Substitutions in a nanobody modeled against dynein light chain

The target was dynein light chain from Alveolata: MTERNVTWVVCEMDQDMKNDVEQQVNRAIDQKETEKEISEYIKSFFDKKYSPNWHCVVGKHFASYVTYTSKHYIFFYIGQMAILLYKL

The starting binder was a nanobody, numbered sequentially along its chain: EVQLAESGGGLVEPGGSLRLSCAASGRTSGIIFMGWGRQAPGKQRELVATIASSGKKNYVDSVKGRFTISRDNAKNTVYLQMNSLKPEDTAVYYCNALTRLGADMFQLSWGQGTQVTVSS

Modelled complex:
Amino acid sequence: MTERNVTWVVCEMDQDMKNDVEQQVNRAIDQKETEKEISEYIKSFFDKKYSPNWHCVVGKHFASYVTYTSKHYIFFYIGQMAILLYKL
Amino acid sequence: EVQLAESGGGLVEPGGSLRLSCAASGRTSGIIFMGWGRQAPGKQRELVATIASSGKKNYVDSVKGRFTISRDNAKNTVYLQMNSLKPEDTAVYYCNALTRLGADMFQLSWGQGTQVTVSS
Repeated sequence: MTERNVTWVVCEMDQDMKNDVEQQVNRAIDQKETEKEISEYIKSFFDKKYSPNWHCVVGKHFASYVTYTSKHYIFFYIGQMAILLYKL
Repeated sequence: EVQLAESGGGLVEPGGSLRLSCAASGRTSGIIFMGWGRQAPGKQRELVATIASSGKKNYVDSVKGRFTISRDNAKNTVYLQMNSLKPEDTAVYYCNALTRLGADMFQLSWGQGTQVTVSS
């Protein structure tokens, strides 16, 4: 079981949704090797469970400028990797 | 939007100290998170330190005990006090911020960087 440091920068989600984010991020990293694969895994889960249209960005350096549906935005670090997940 | 300006870089001998500053300007009332990253030649950008609006600080292991991040909320400025500097700390240091710009709108931004060189 892989232990990982998570820094929650912003969480505008209810607690059940945040719990899913934490679980699915860890599963994605356990199963996938690239940032693209990780972002795809997370987006696909949220589209299926919480309805489309979710967007996920994974990387060590990116800028963003986005709007989102109220209570459907999270930005955090896991180790050196930044993850942005939000729903339009 | 928010603009970030780093300063305080320079040349310093091993074991020395530098204090970096990052001043935020523009729509700064919405800044909720600030931090520092660095990029050494030939390497990917690395997170160094972060400070949340709550005051919670985080550091990468390689700088723990040597670097201290702090924030002056009145000036919208974040500082990085770098002590016991090593040649491995040589990099361009970049400031970043996550800013709420309106209802349901965020901007993640980076500054242009300041060079830190640690050598004899």

All structures were computed rather than measured, so every effect on binding is a prediction.

Candidate 1 introduced F33→W + N58→Q + L98→R into the starting binder, the current lead at the outset. Binder F33 (CDR1) had rested against target V9 and Y77, N58 (CDR2) had grazed target T7, and L98 (CDR3) had contacted target V10. The altered binder was predicted to bind far less readily and was not carried forward. No reliable pose emerged. A bulkier ring or a charge beside nonpolar target residues may have been unfavorable, but the substitutions could not be judged separately.

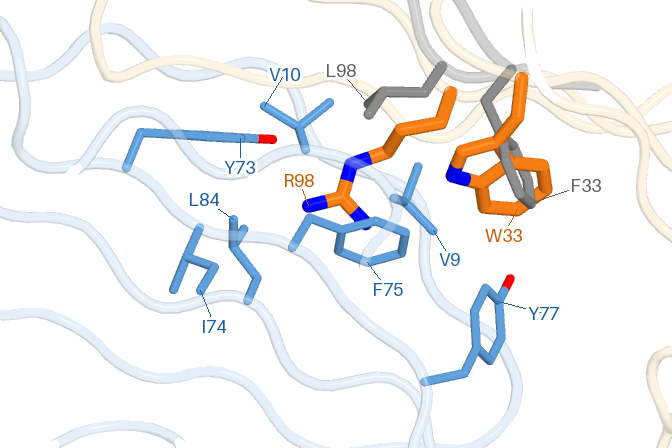
L98→R and F33→W overlaid on the earlier pose near target V9, V10 and Y77, with old side chains gray, new ones orange and target residues blue. Here and below, any dashes link polar atoms that lie close in one sampled model; the description keeps to bonds found in a majority of the models.

Candidate 2 carried F106→L in CDR3. The phenylalanine had contacted target V10, E12, Y68 and Y73, while its backbone hydrogen-bonded to that of target V66. The substitution likely made the binder neither tighter nor looser, and the current lead stood. Leucine kept the backbone bond and both tyrosine contacts, which apparently sufficed, although binder F33 and N96 lost their interactions with target Y77.

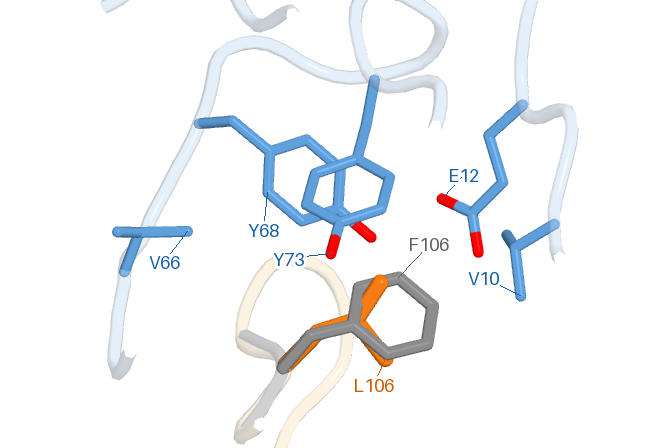
F106→L with target V10, E12, V66, Y68 and Y73.

Candidate 3 carried N58→Y, at the CDR2 residue that had only brushed target T7. In the model, this appeared to leave the binder worse at binding, and it was dropped. The complex could not be placed with confidence, and so marginal an original contact did not explain the decline.

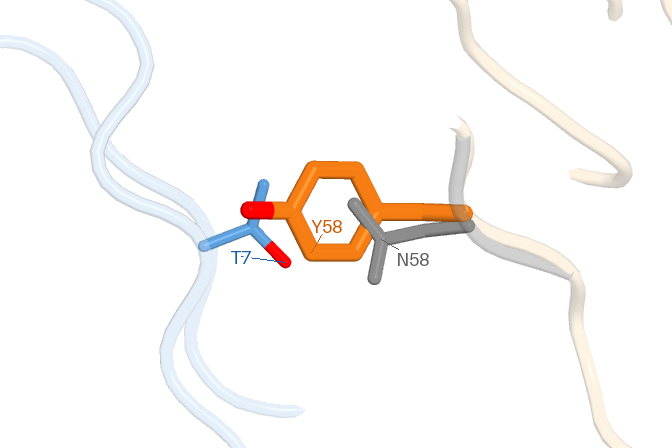
N58→Y overlaid on the earlier pose beside target T7.

Candidate 4 carried L98→Y, replacing the CDR3 leucine that lay against target V10. This binder was expected to bind far less avidly than the current lead and was set aside. No dependable pose was obtained. A rigid ring with a polar tip may have fitted poorly where an aliphatic chain had met the valine.

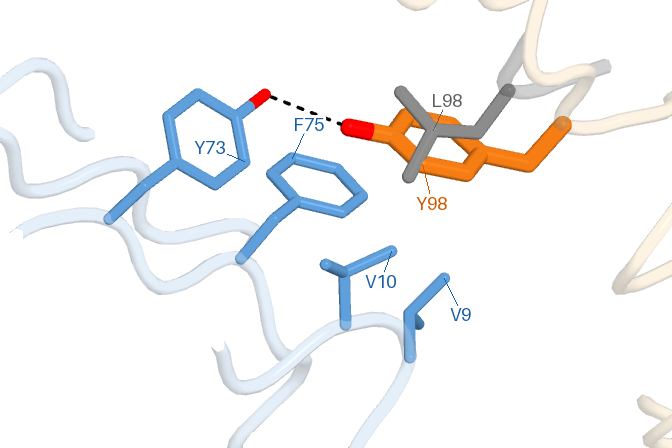
L98→Y with target V9, V10, Y73 and F75.

Candidate 5 carried D104→G in CDR3. The aspartate had touched target Y68 and S70 and formed a backbone-to-backbone hydrogen bond with Y68. The substitution made essentially no difference to predicted binding and was not adopted. Glycine retained only the backbone bond, suggesting that the side chain had contributed little.

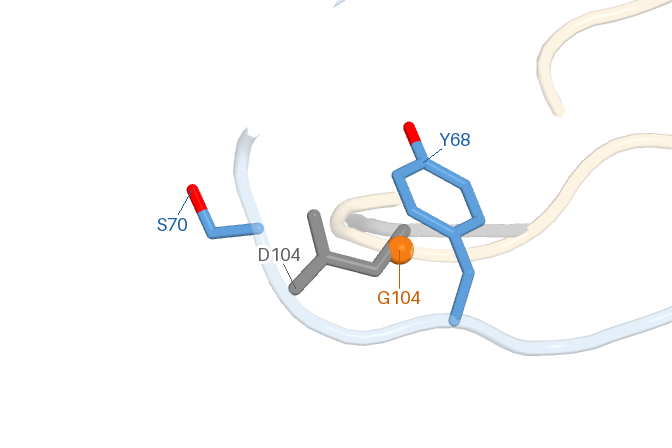
D104→G with target Y68 and S70.

Candidate 6 carried L108→Y in CDR3. The leucine had nestled against target F62 and F75, with its backbone paired to that of target S64. The substitution probably left the binder binding more tightly, and this design became the current lead. Tyrosine preserved those interactions and added a hydrogen bond to target Y77. Its ring plausibly suited the aromatic surroundings, while its hydroxyl reached a partner that leucine could not engage.

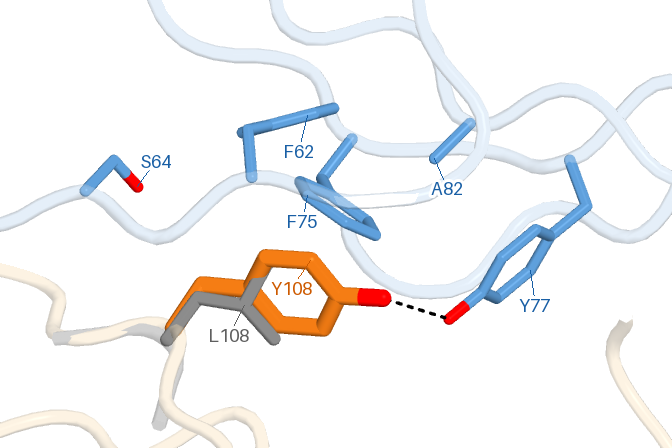
L108→Y with target F62, S64, F75, Y77 and A82.

Candidate 7 added L98→M. In the current lead, binder L98 had contacted target V9, V10 and F75. With methionine, the binder was predicted to bind more readily, and the substitution was kept. The new residue met the same partners, and binder F33 gained a contact with target T7. An unbranched, flexible chain may have settled into this nonpolar patch better than leucine or the rigid tyrosine tried earlier.

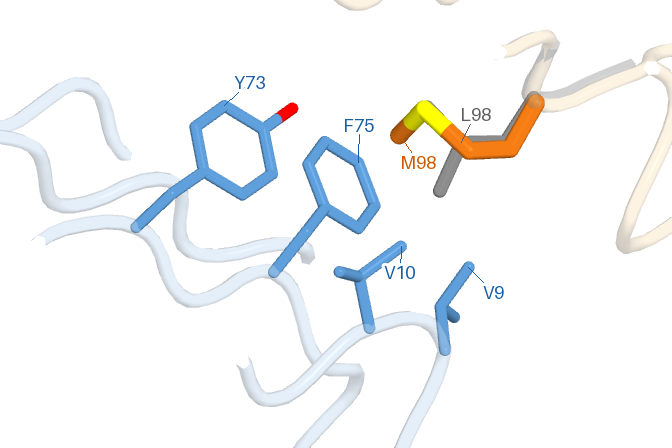
L98→M with target V9, V10, Y73 and F75.

Candidate 8 revisited F106→L, now alongside binder M98 and Y108. The phenylalanine had still touched target V10, E12, Y68 and Y73 and paired with the V66 backbone. The substitution likely made a tighter binder, which became the current lead. Leucine kept all of these except E12, and binder E46 reached target Q80. Binder F33 and N96 lost their interactions with target Y77, and binder Y108 lost target F62. The contacts did not explain the gain, but the contrast with candidate 2 suggested a dependence on the residues at 98 and 108.

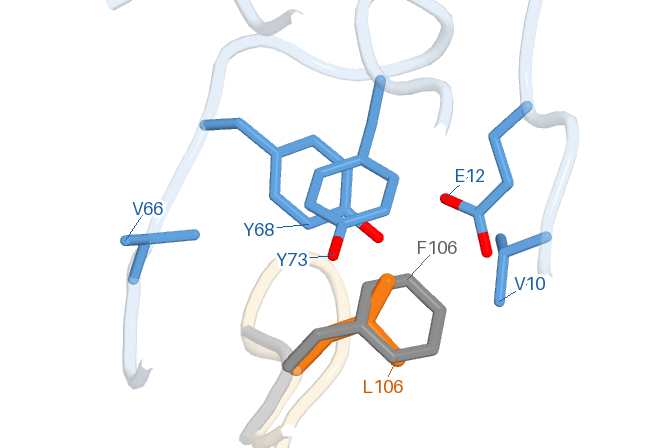
F106→L with target V10, E12, V66, Y68 and Y73.

Candidate 9 carried R100→T in CDR3. The arginine had formed a salt bridge with target E12 and a hydrogen bond with target Y68. In the model, the binder appeared far worse at binding, and the substitution was discarded. Threonine made no persistent contact with the target, presumably because it lacked both the reach and the positive charge of arginine.

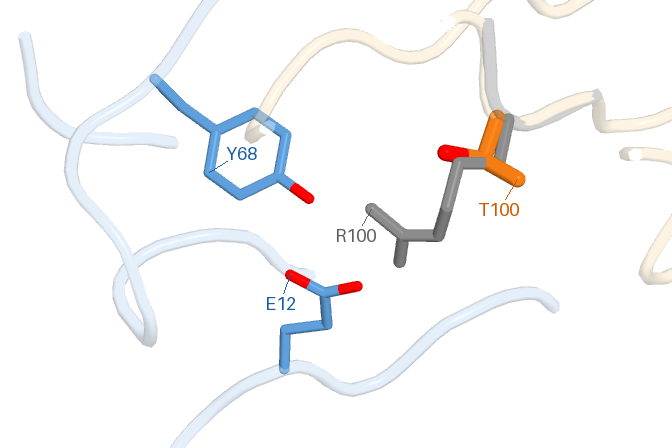
R100→T with target E12 and Y68.

Candidate 10 combined M98→L + M105→R + Y108→L, all in CDR3. Binder M98 had contacted target V9, V10 and F75, and M105 had lain against target Y65 and T67. Binder Y108 had touched target F75 and hydrogen-bonded to Y77 and the S64 backbone. This design was expected to bind far less avidly than the current lead, which was retained. It yielded no trustworthy pose. Undoing two earlier gains probably contributed, leaving the effect of arginine at 105 unresolved.

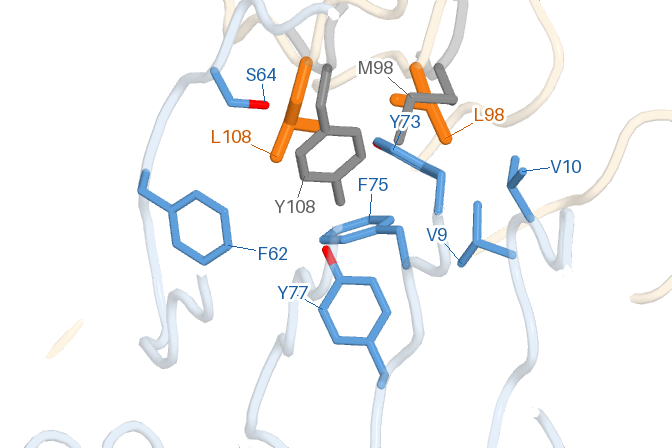
Y108→L and M98→L with target V9, V10, F62, S64, F75 and Y77.

Candidate 11 carried A52→L, at a CDR2 residue with no stable target contact. The substitution made predicted binding about the same and was not taken up. Leucine only skimmed target T7, W8 and V9. Elsewhere, binder F33 and N96 regained target Y77 and binder L47 met target Q80, while binder F33 lost target T7 and binder E46 lost Q80. These shifts may have offset one another.

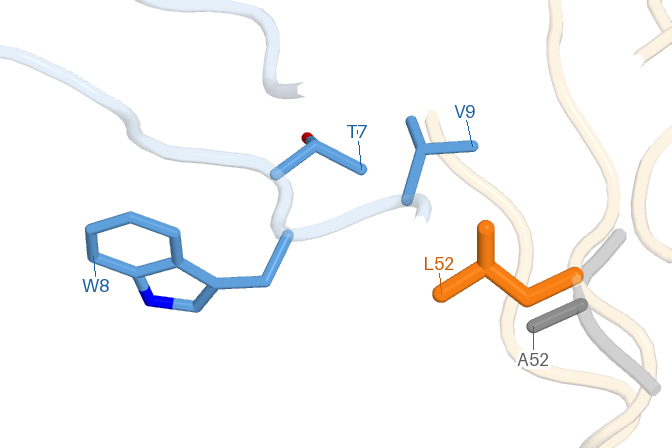
A52→L with target T7, W8 and V9.

Candidate 12 carried R100→S, replacing the arginine that had engaged target E12 and Y68. This probably left the binder binding far less tightly, and the current lead was unchanged. Serine, like threonine, found no lasting partner. A short, neutral side chain with a hydroxyl seemed unable to stand in for the long, charged one.

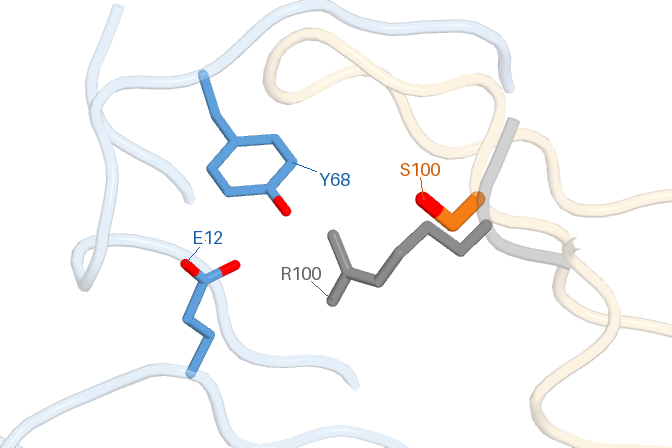
R100→S with target E12 and Y68.

Candidate 13 carried M98→L alone, at the binder residue touching target V9, V10 and F75. The reverted binder was predicted to bind less readily, so methionine stayed. Leucine reached the same residues, and binder Y108 regained target F62, but binder F33 lost target T7 and binder E46 lost target Q80. Together with candidate 7, this suggested that methionine's advantage lay in its fit against a shared set of partners.

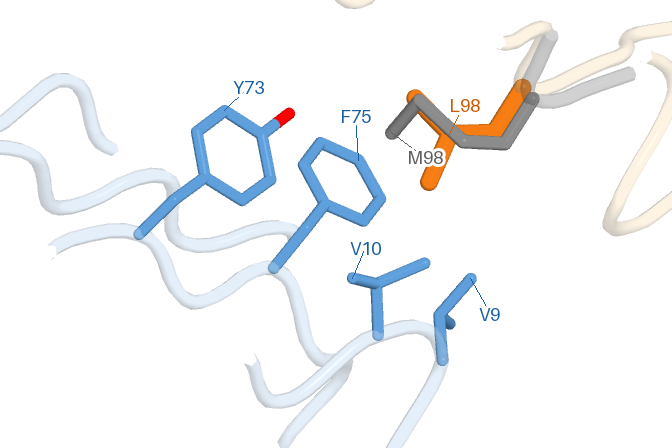
M98→L with target V9, V10, Y73 and F75.

Candidate 14 carried I32→Y in CDR1, where isoleucine had leaned on target V10. The substitution likely made a looser binder and was not kept. Tyrosine still touched V10, and binder M98 gained target Y73, but the framework residues Q44 and E46 lost their packing with target K60 and Q80, respectively. The larger ring may have nudged the nanobody out of its earlier position.

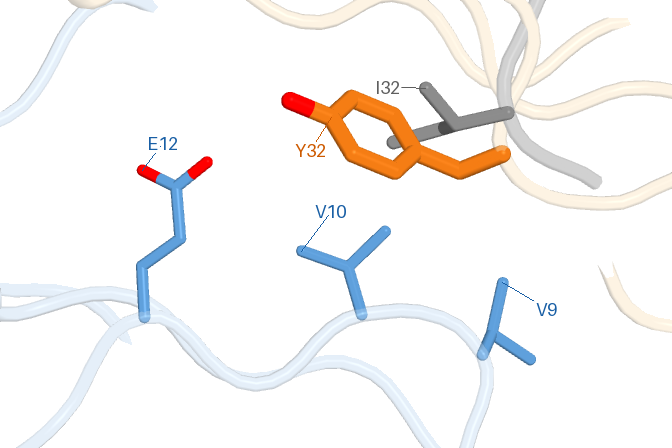
I32→Y with target V9, V10 and E12.

Candidate 15 carried M105→S, shortening the CDR3 side chain that had rested on target Y65 and T67. In the model, the binder appeared no better or worse at binding, and the current lead remained. Serine made only glancing contact with target Y65 through Y68, implying that the methionine's packing had added little.

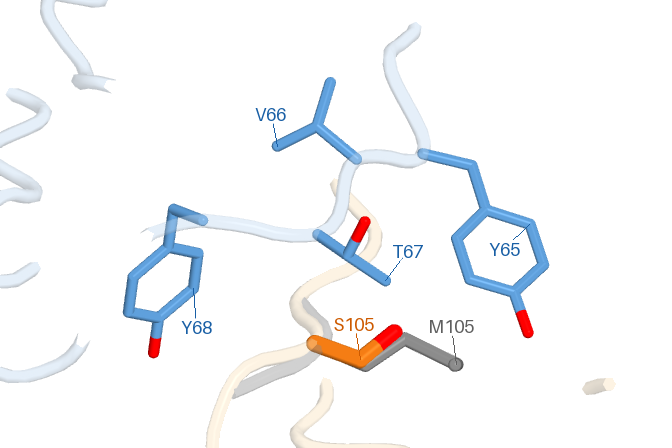
M105→S with target Y65, V66, T67 and Y68.

Candidate 16 combined R100→L + L101→S + M105→L in CDR3. Binder R100 had bonded to target E12 and Y68, L101 had contacted target Y65, and M105 had contacted target Y65 and T67. This design was expected to bind far less avidly than the current lead and was abandoned. No convincing pose was found. Given the single substitutions at 100, losing the arginine could have been enough, although the other changes were not isolated.

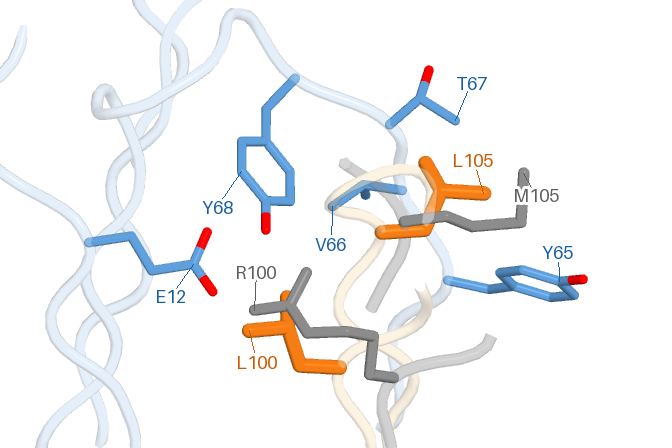
M105→L and R100→L overlaid on the earlier pose near target E12, Y65, T67 and Y68.

Candidate 17 combined F33→M + A52→L + M105→L. Binder F33 had touched target T7 and V9, A52 had lacked a consistent partner, and M105 had touched target Y65 and T67. The combination made predicted binding stronger and became the current lead. Binder M33 contacted target V9 and Y77, L52 grazed target W8 and V9, and L105 kept its predecessor's partners. In addition, binder L47 met target Q80, binder T50 met target Y77, and binder N96 recovered its hydrogen bond to Y77. Closer packing around that tyrosine may have helped, but no single substitution could be credited, and A52→L alone had been neutral.

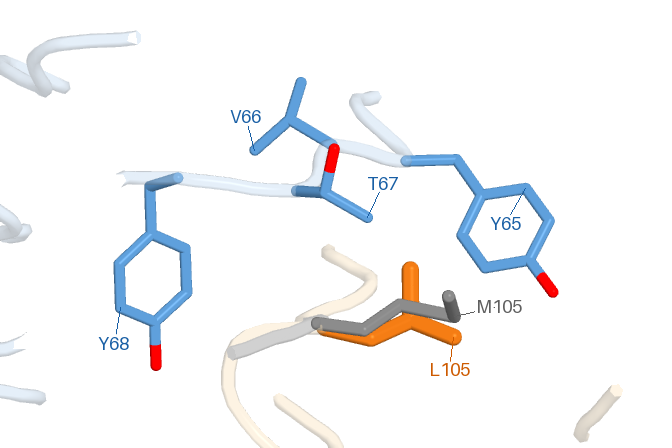
M105→L with target Y65, V66, T67 and Y68.

Candidate 18 carried L106→F. The leucine had contacted target Y68 and Y73 and paired with the V66 backbone. The reversion probably left the binder binding less tightly, and leucine was retained. Phenylalanine added contacts with target V10 and E12, and binder L105 gained target V66. However, binder R100 lost its hydrogen bond to target Y68, and binder Y108 lost its packing against target Y77. In this background, the ring may have disturbed neighboring interactions worth more than those it added.

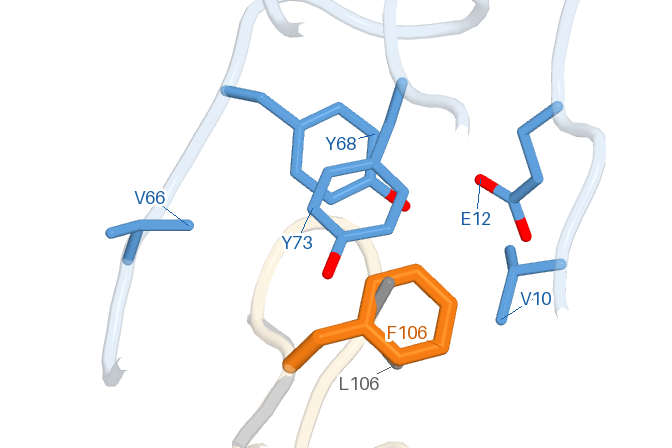
L106→F with target V10, E12, V66, Y68 and Y73.

Candidate 19 revisited D104→G. The aspartate had touched target Y68 and S70, paired with the Y68 backbone, and sat near the like-charged target E12. With glycine, the binder was predicted to bind about as before, and the current lead stood. Only the backbone bond remained. Relief from charge repulsion may have balanced the lost packing, or, as candidate 5 suggested, the side chain mattered little.

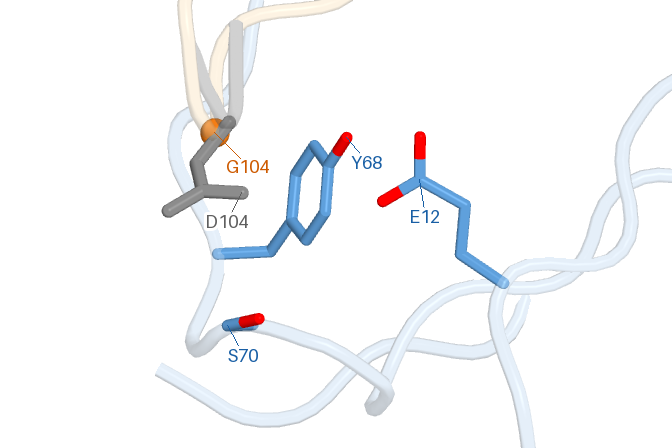
D104→G with target E12, Y68 and S70.

The best design overall was candidate 17, which differed from the starting binder by F33→M + A52→L + L98→M + M105→L + F106→L + L108→Y. It had a confidently modeled interface and was predicted to bind far better than the start. Its sequence was: EVQLAESGGGLVEPGGSLRLSCAASGRTSGIIMMGWGRQAPGKQRELVATILSSGKKNYVDSVKGRFTISRDNAKNTVYLQMNSLKPEDTAVYYCNAMTRLGADLLQYSWGQGTQVTVSS

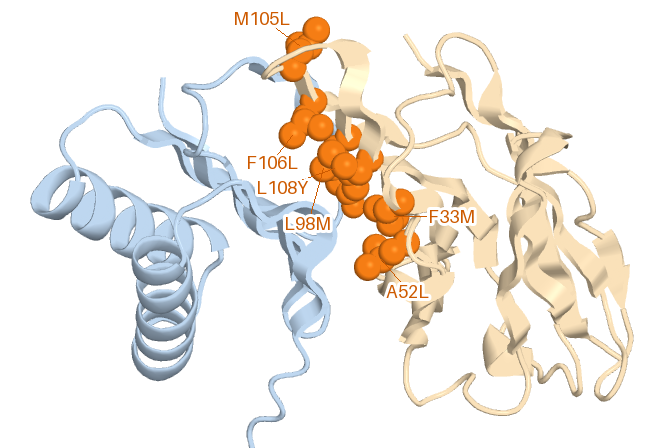
The final complex, with the target pale blue, the binder pale orange and side chains differing from the start as orange spheres.

The predictions favored a binder whose CDR3 ran along the target strand, with backbone hydrogen bonds from binder 104, 106 and 108 to target Y68, V66 and S64. The clearest side-chain preference was for arginine at binder 100, facing target E12 and Y68. Methionine was favored at 98, against target V9, V10 and F75, and tyrosine at 108, where it could meet target F62 and F75 and hydrogen-bond to Y77. With those in place, leucine was preferred to phenylalanine at 106, beside target Y68 and Y73.

Around this core, the favored design placed binder I32 against target V10, and binder M33, T50 and N96 around target Y77, although M33 had been tested only in combination. Binder framework residues Q44, R45, E46, L47 and W110 engaged target K60, H61, F62 and Q80, but were never varied. Binder 104 tolerated glycine, 105 tolerated serine, and 52 tolerated leucine. The predictions argued against short, neutral residues at 100, against tyrosine at 32, 58 or 98, and against assuming that a larger side chain with more contacts would bind more tightly.